Fitting a nanobody to a Myxococcota peroxiredoxin

A loop leucine lies at the heart of this site on a glutathione-dependent peroxiredoxin from Myxococcota, among other nonpolar residues and a scattering of charged ones.

Target sequence: MIEVGQKIPSVTIKQATAEGGADVNPAELFAGKKVIMFSLPGAFTPTCSQKHLPGYVAELSNLKAKGVDIVACLSVNDAWVMKSWAEQHDALGKIVMLADGNGDFTKALGIEVDLAKAQMGLRARRGVIVFENGVAKSVDMEEPGKFEVSSAEACSRKLG

Starting nanobody: QVQLQESGGGLVQPGGSLRLSCAASGSISDYDGDGWYRQAPGKQREPVAISILGEFTYYAEPVKGRFTISRDNAQNKVYLQMNSLKPEDTAVYYCWLQGLRSGSESWGQGTQVTVSS

This is the structural model for those sequences.
Amino acid sequence: MIEVGQKIPSVTIKQATAEGGADVNPAELFAGKKVIMFSLPGAFTPTCSQKHLPGYVAELSNLKAKGVDIVACLSVNDAWVMKSWAEQHDALGKIVMLADGNGDFTKALGIEVDLAKAQMGLRARRGVIVFENGVAKSVDMEEPGKFEVSSAEACSRKLG
Amino acid sequence: QVQLQESGGGLVQPGGSLRLSCAASGSISDYDGDGWYRQAPGKQREPVAISILGEFTYYAEPVKGRFTISRDNAQNKVYLQMNSLKPEDTAVYYCWLQGLRSGSESWGQGTQVTVSS
């Protein structure tokens, strides 16, 4: 798992846009920026849709006022799923929707989890990583069944 | 590896309820999978209820709507609430934990549940 002080891995994935998927390398996108990247097990799943993504949409203005340049959502989903999900939550064009459909970036970060028993395959853990100029400054992953450290509210408090 | 001890099994009449408890010898916070399996006489051990990350839950079809899995990280326990019990629920029930990143598994010794008049 990525640790505080380590550089973001350089992996090309997709960003969900209005046209579908566009190639993106988060290491290049986040260079020189203060970034909050939250991760979750999947678009359209209960906690992700009810709390996690909507919380960041609601807090986006406050986070930007505190100096955050980019808020990004990472999920092991294709860009078409991520686009539709972002549209449903009014997040497209506001939250950078990182569609890691093959799980390559998730695995490079070391935040993968095997959800085969849930018929979901390989997915990302629920959490949040703060990057400054591509260097991890905090790494917070949720305990099973919790939604406490990775919420937009928790992240806003830490930015003080 | 934690050690697991089940309790709460026993003899119950059809339509009754039981609550199985599984106590772990240490912290369960690092175990991403928790669950209950059962083995009826002459049958293979089968999953009954499995919870992944505490939010993605599978129930075997015969128990859907009747059984509920839960966990208490603070007390290091996993539970199975069994309602509307039927004779076909008679089995040895095993508690199970898995660290999905580590691949480690822990199994309880089993507790007998008998549903009979």

That leucine is the target's Leu115. The nanobody meets it with CDR2, while CDR1, CDR3 and the framework touch its surroundings. Numbering runs sequentially along each chain. All structures and outcomes here are computed predictions, judged at the interface, not measurements. Each round edits the working design, the best so far.

Q: What do I52D and T57I do together in CDR2?

A: Predicted binding is reduced, and both are dropped. The binder's Ile52 rests against the target's Leu115 and Lys117, while Thr57 has no stable contact. The variant cannot be placed reliably. A charge beside Leu115 is a plausible cause, but this round does not separate the edits.

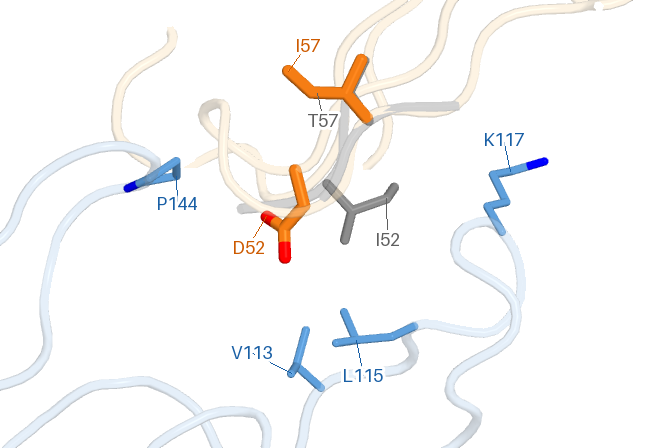
I52D and T57I overlaid on the earlier pose, with old side chains gray, new ones orange, and the target's Val113, Leu115, Lys117 and Pro144 blue. Each close-up shows one of several predicted models, with close polar atoms joined by dashes; the description keeps to bonds found in a majority of the models.

Q: How does F56M, also in CDR2, fare?

A: It is expected to hurt, so Phe56 stays. Its ring covers the target's Pro41, Thr45, Leu115 and Met120, and with methionine the model finds no dependable arrangement. A flexible chain may be a poor substitute for a broad, rigid ring.

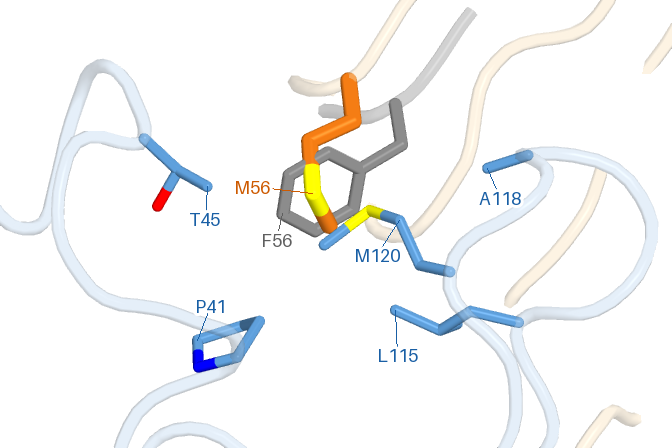
F56M beside the target's Pro41, Thr45, Leu115 and Met120.

Q: What about I52L?

A: This edit is predicted to boost binding and is kept. Leu52 still touches the target's Leu115 and Lys117 and adds Ala118, while the binder's Leu100 gains a backbone hydrogen bond with the target's Asp114. Branching one carbon farther out seems to fit this loop better.

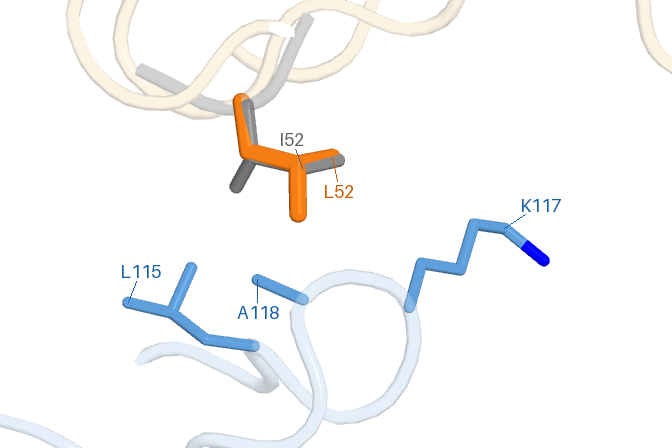
I52L with the target's Leu115, Lys117 and Ala118.

Q: What follows from D32Y in CDR1?

A: Predicted binding is improved, and Tyr32 joins the working design. Aspartate's salt bridge to the target's Arg125 gives way to tyrosine lying along Val113, Asp114 and Leu115 and hydrogen bonding to the Asp114 backbone. The binder's Asn73 gains a hydrogen bond to the target's Glu143, and Leu100 reaches Arg125. Its Leu100 and Arg101 lose hydrogen bonds to the target backbone at Asp114 and Gly110, but the gains apparently outweigh this.

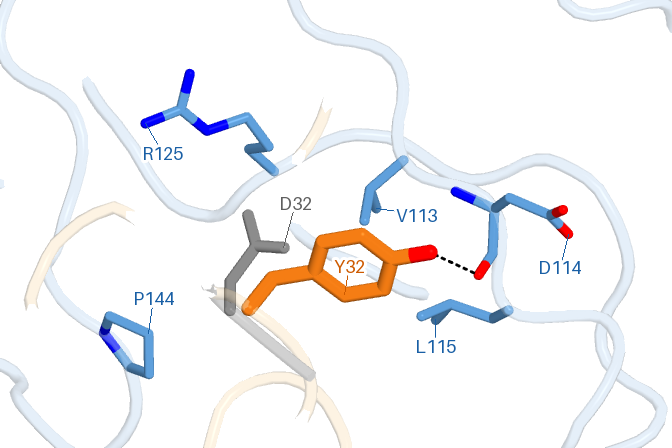
D32Y near the target's Val113, Asp114, Leu115 and Arg125.

Q: What does L100V do in CDR3?

A: The variant is less likely to bind, by the model, and is set aside. The binder's Leu100 leans on the target's Val113 and Arg125, whereas valine makes no lasting contact, probably because it is too short.

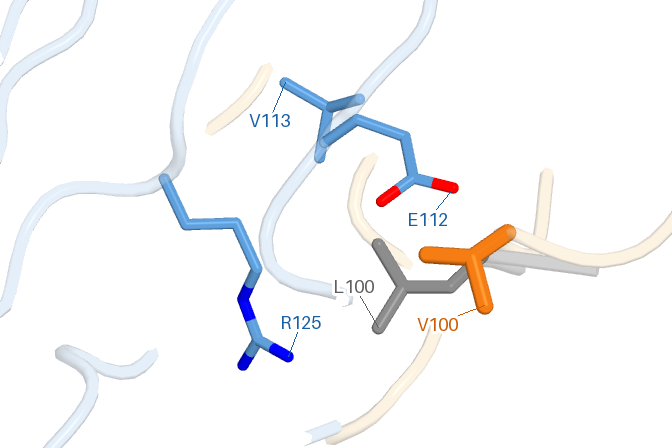
L100V with the target's Glu112, Val113 and Arg125.

Q: And G54L, back in CDR2?

A: It is predicted to diminish binding, so Gly54 remains. Glycine only grazes the target's Pro144 and Gly145. Leucine presses on Gly145, but the binder's Ser29 and Arg71 lose the target's Glu143 and Pro144, respectively. The added bulk may push this target loop away.

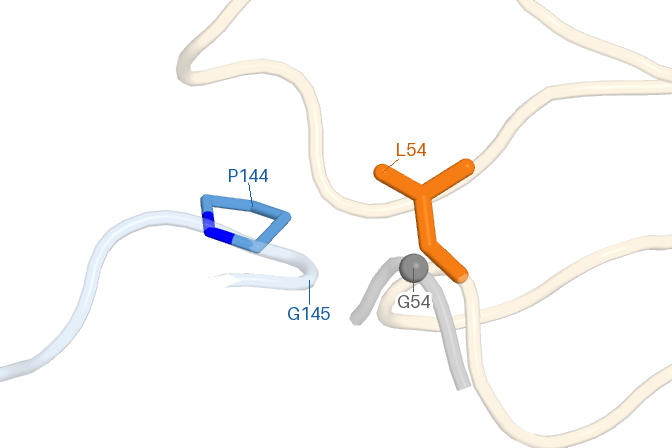
G54L next to the target's Pro144 and Gly145.

Q: How does L52Y compare with the working design?

A: Predicted binding is greatly reduced, and leucine stays. Tyrosine touches the same target residues, Leu115, Lys117 and Ala118. The binder's Glu105 gains a salt bridge to Lys117, but its Trp96 loses that lysine and its Leu100 loses Val113. The larger ring may unsettle the surrounding fit.

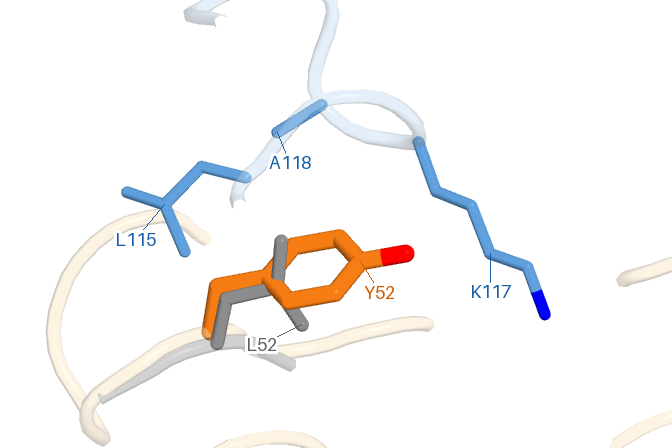
L52Y against the target's Leu115, Lys117 and Ala118.

Q: What happens with L53N and F56N together in CDR2?

A: They are expected to hurt badly, and neither is kept. The binder's Leu53 contacts the target's Pro41, Val113 and Leu115 and shares a backbone hydrogen bond with Gly145, while Phe56 covers the adjoining patch. No trustworthy pose emerges for the variant. Polar amides presumably suit this greasy surface poorly, though each edit's share is unknown.

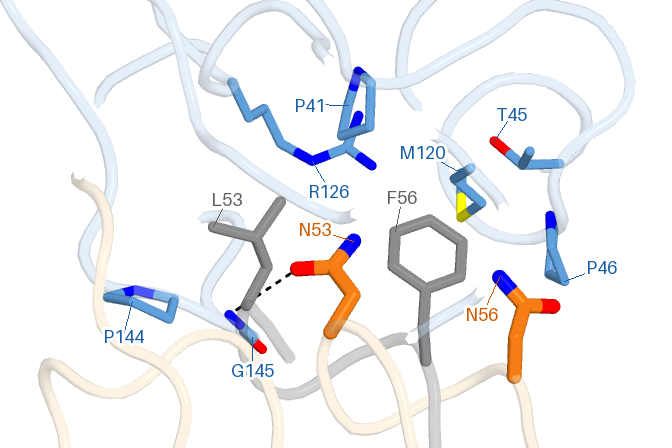
L53N and F56N among the target's Pro41, Thr45, Met120 and Gly145.

Q: What about pairing T57I with Y58T in CDR2?

A: By the model, this design is more likely to bind, and both edits carry forward. Position 57 has no consistent target contact before or after. The binder's Tyr58 rests on the target's Ala118, whereas Thr58 merely brushes Lys117 and Ala118. These contacts do not explain the gain, and neither edit can be credited alone.

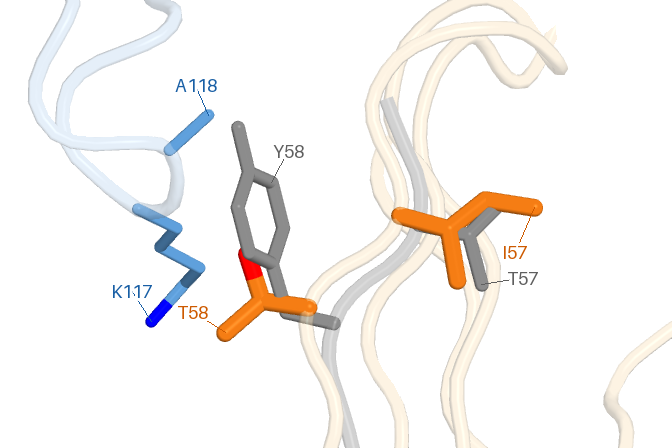
T57I and Y58T with the target's Lys117 and Ala118.

Q: What is the effect of F56V?

A: It is predicted to diminish binding sharply and is discarded. With valine replacing the ring over the target's Pro41, Thr45, Leu115 and Met120, the nanobody's placement becomes uncertain. As with methionine, being nonpolar seems insufficient.

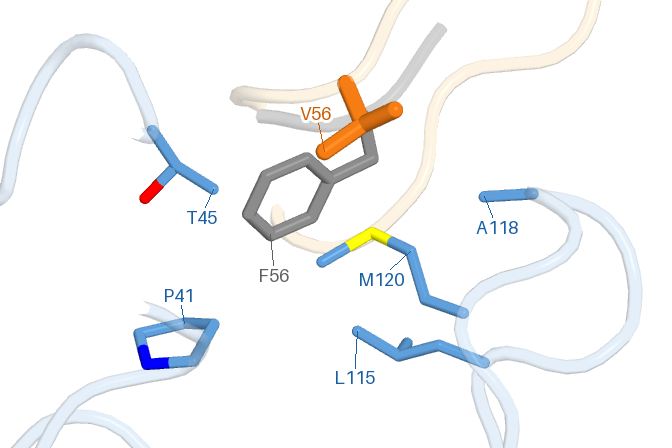
F56V near the target's Pro41, Thr45, Leu115 and Met120.

Q: How does L100A fare in CDR3?

A: Predicted binding is reduced, so the working design stands. Alanine fails to hold leucine's contacts with the target's Val113 and Arg125. Like valine, it probably lacks the reach.

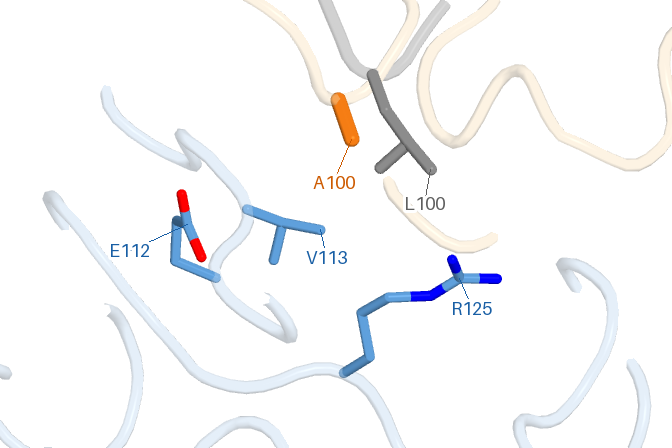
L100A beside the target's Glu112, Val113 and Arg125.

Q: What does L52H do?

A: The model makes this variant much less likely to bind, and Leu52 is retained. Histidine keeps the contacts with the target's Leu115, Lys117 and Ala118, and the binder's Glu105 again pairs with Lys117. However, its Ile50 loses that lysine and its Ser29 loses a hydrogen bond to the target's Glu143. Taken with tyrosine, this suggests that flat rings with polar groups fit poorly here.

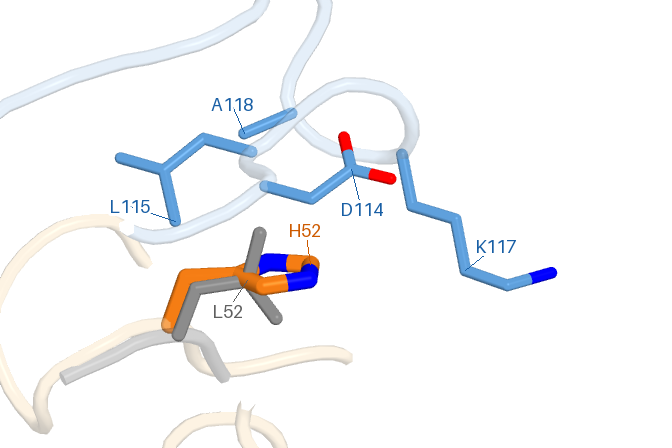
L52H with the target's Asp114, Leu115, Lys117 and Ala118.

Q: What comes of S29I in CDR1 plus L100F in CDR3?

A: The pair is expected to help and enters the working design. Ile29 still touches the target's Glu143, without serine's hydrogen bond. Phe100 meets the target's Val113 and Arg125, as leucine does. A ring can lie well against arginine's flat charged group, but either edit could account for the gain.

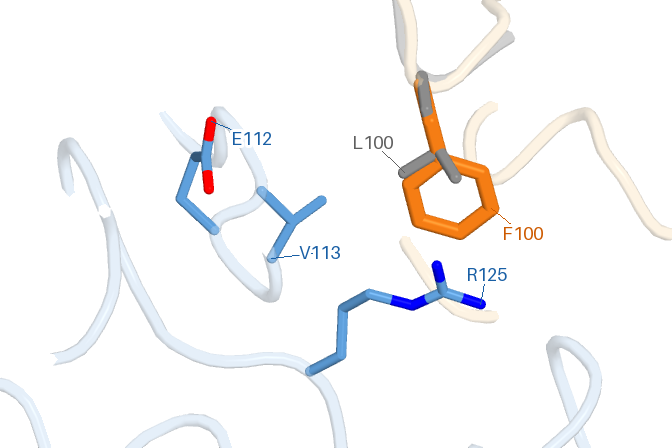
L100F near the target's Glu112, Val113 and Arg125.

Q: What about L53F in CDR2?

A: Predicted binding falls steeply, and Leu53 stays. Phenylalanine keeps the target's Val113 and Leu115 and the backbone bond to Gly145, but trades Pro41 for Pro144. Leucine's shape may seat better against Pro41.

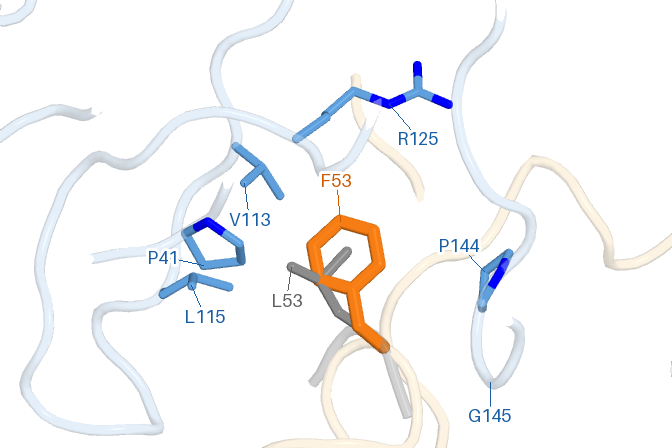
L53F among the target's Pro41, Val113, Leu115, Pro144 and Gly145.

Q: How does I29W fare in CDR1?

A: It is expected to hurt and is not adopted. Isoleucine and tryptophan both rest against the target's Glu143, so the contacts leave the difference unexplained.

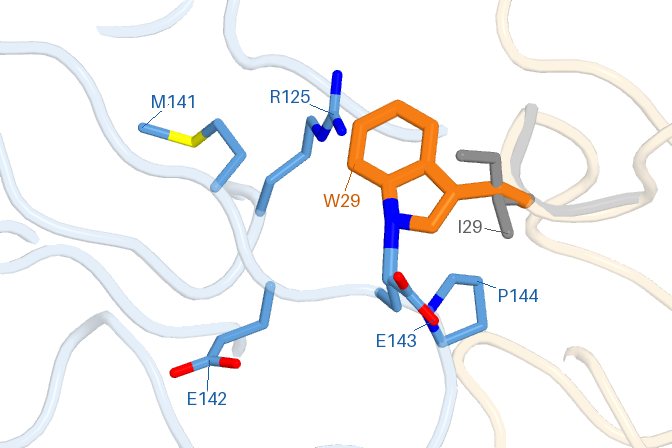
I29W beside the target's Glu142, Glu143 and Pro144.

The best design overall carries S29I, D32Y, I52L, T57I, Y58T and L100F. By the model, it is far more likely to bind than the starting nanobody, and its interface is predicted with confidence.

Final sequence: QVQLQESGGGLVQPGGSLRLSCAASGSIIDYYGDGWYRQAPGKQREPVAISLLGEFITYAEPVKGRFTISRDNAQNKVYLQMNSLKPEDTAVYYCWLQGFRSGSESWGQGTQVTVSS

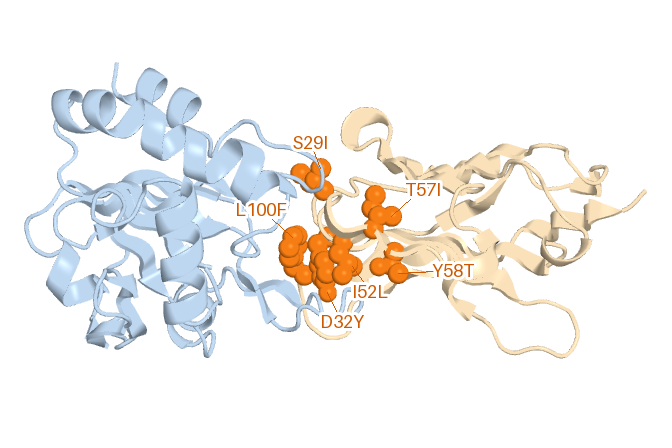
The final complex, with the target pale blue, the binder pale orange, and side chains that differ from the start as orange spheres.

The predictions favor a closely fitted nonpolar surface around the target's Leu115. In CDR2, that means leucine at 52 against the target's Lys117 and Ala118, leucine at 53 against Pro41 and Val113, and phenylalanine at 56 over Pro41, Thr45 and Met120. They also favor tyrosine at binder position 32, combining packing with a hydrogen bond to the target backbone, and a nonpolar side chain at 100 long enough to reach the target's Val113 and Arg125. Around this core, the binder's Glu55 pairs with the target's Arg126, Ile50 and Trp96 contact Lys117, and Ile29, Arg71 and Asn73 meet the loop bearing Glu143 and Pro144.

The predictions argue against tyrosine or histidine at 52, phenylalanine at 53, bulk at 54, smaller side chains at 56, short ones at 100 and tryptophan at 29. Aspartate and asparagine in the CDR2 core also look unfavorable, though they appear only in paired edits.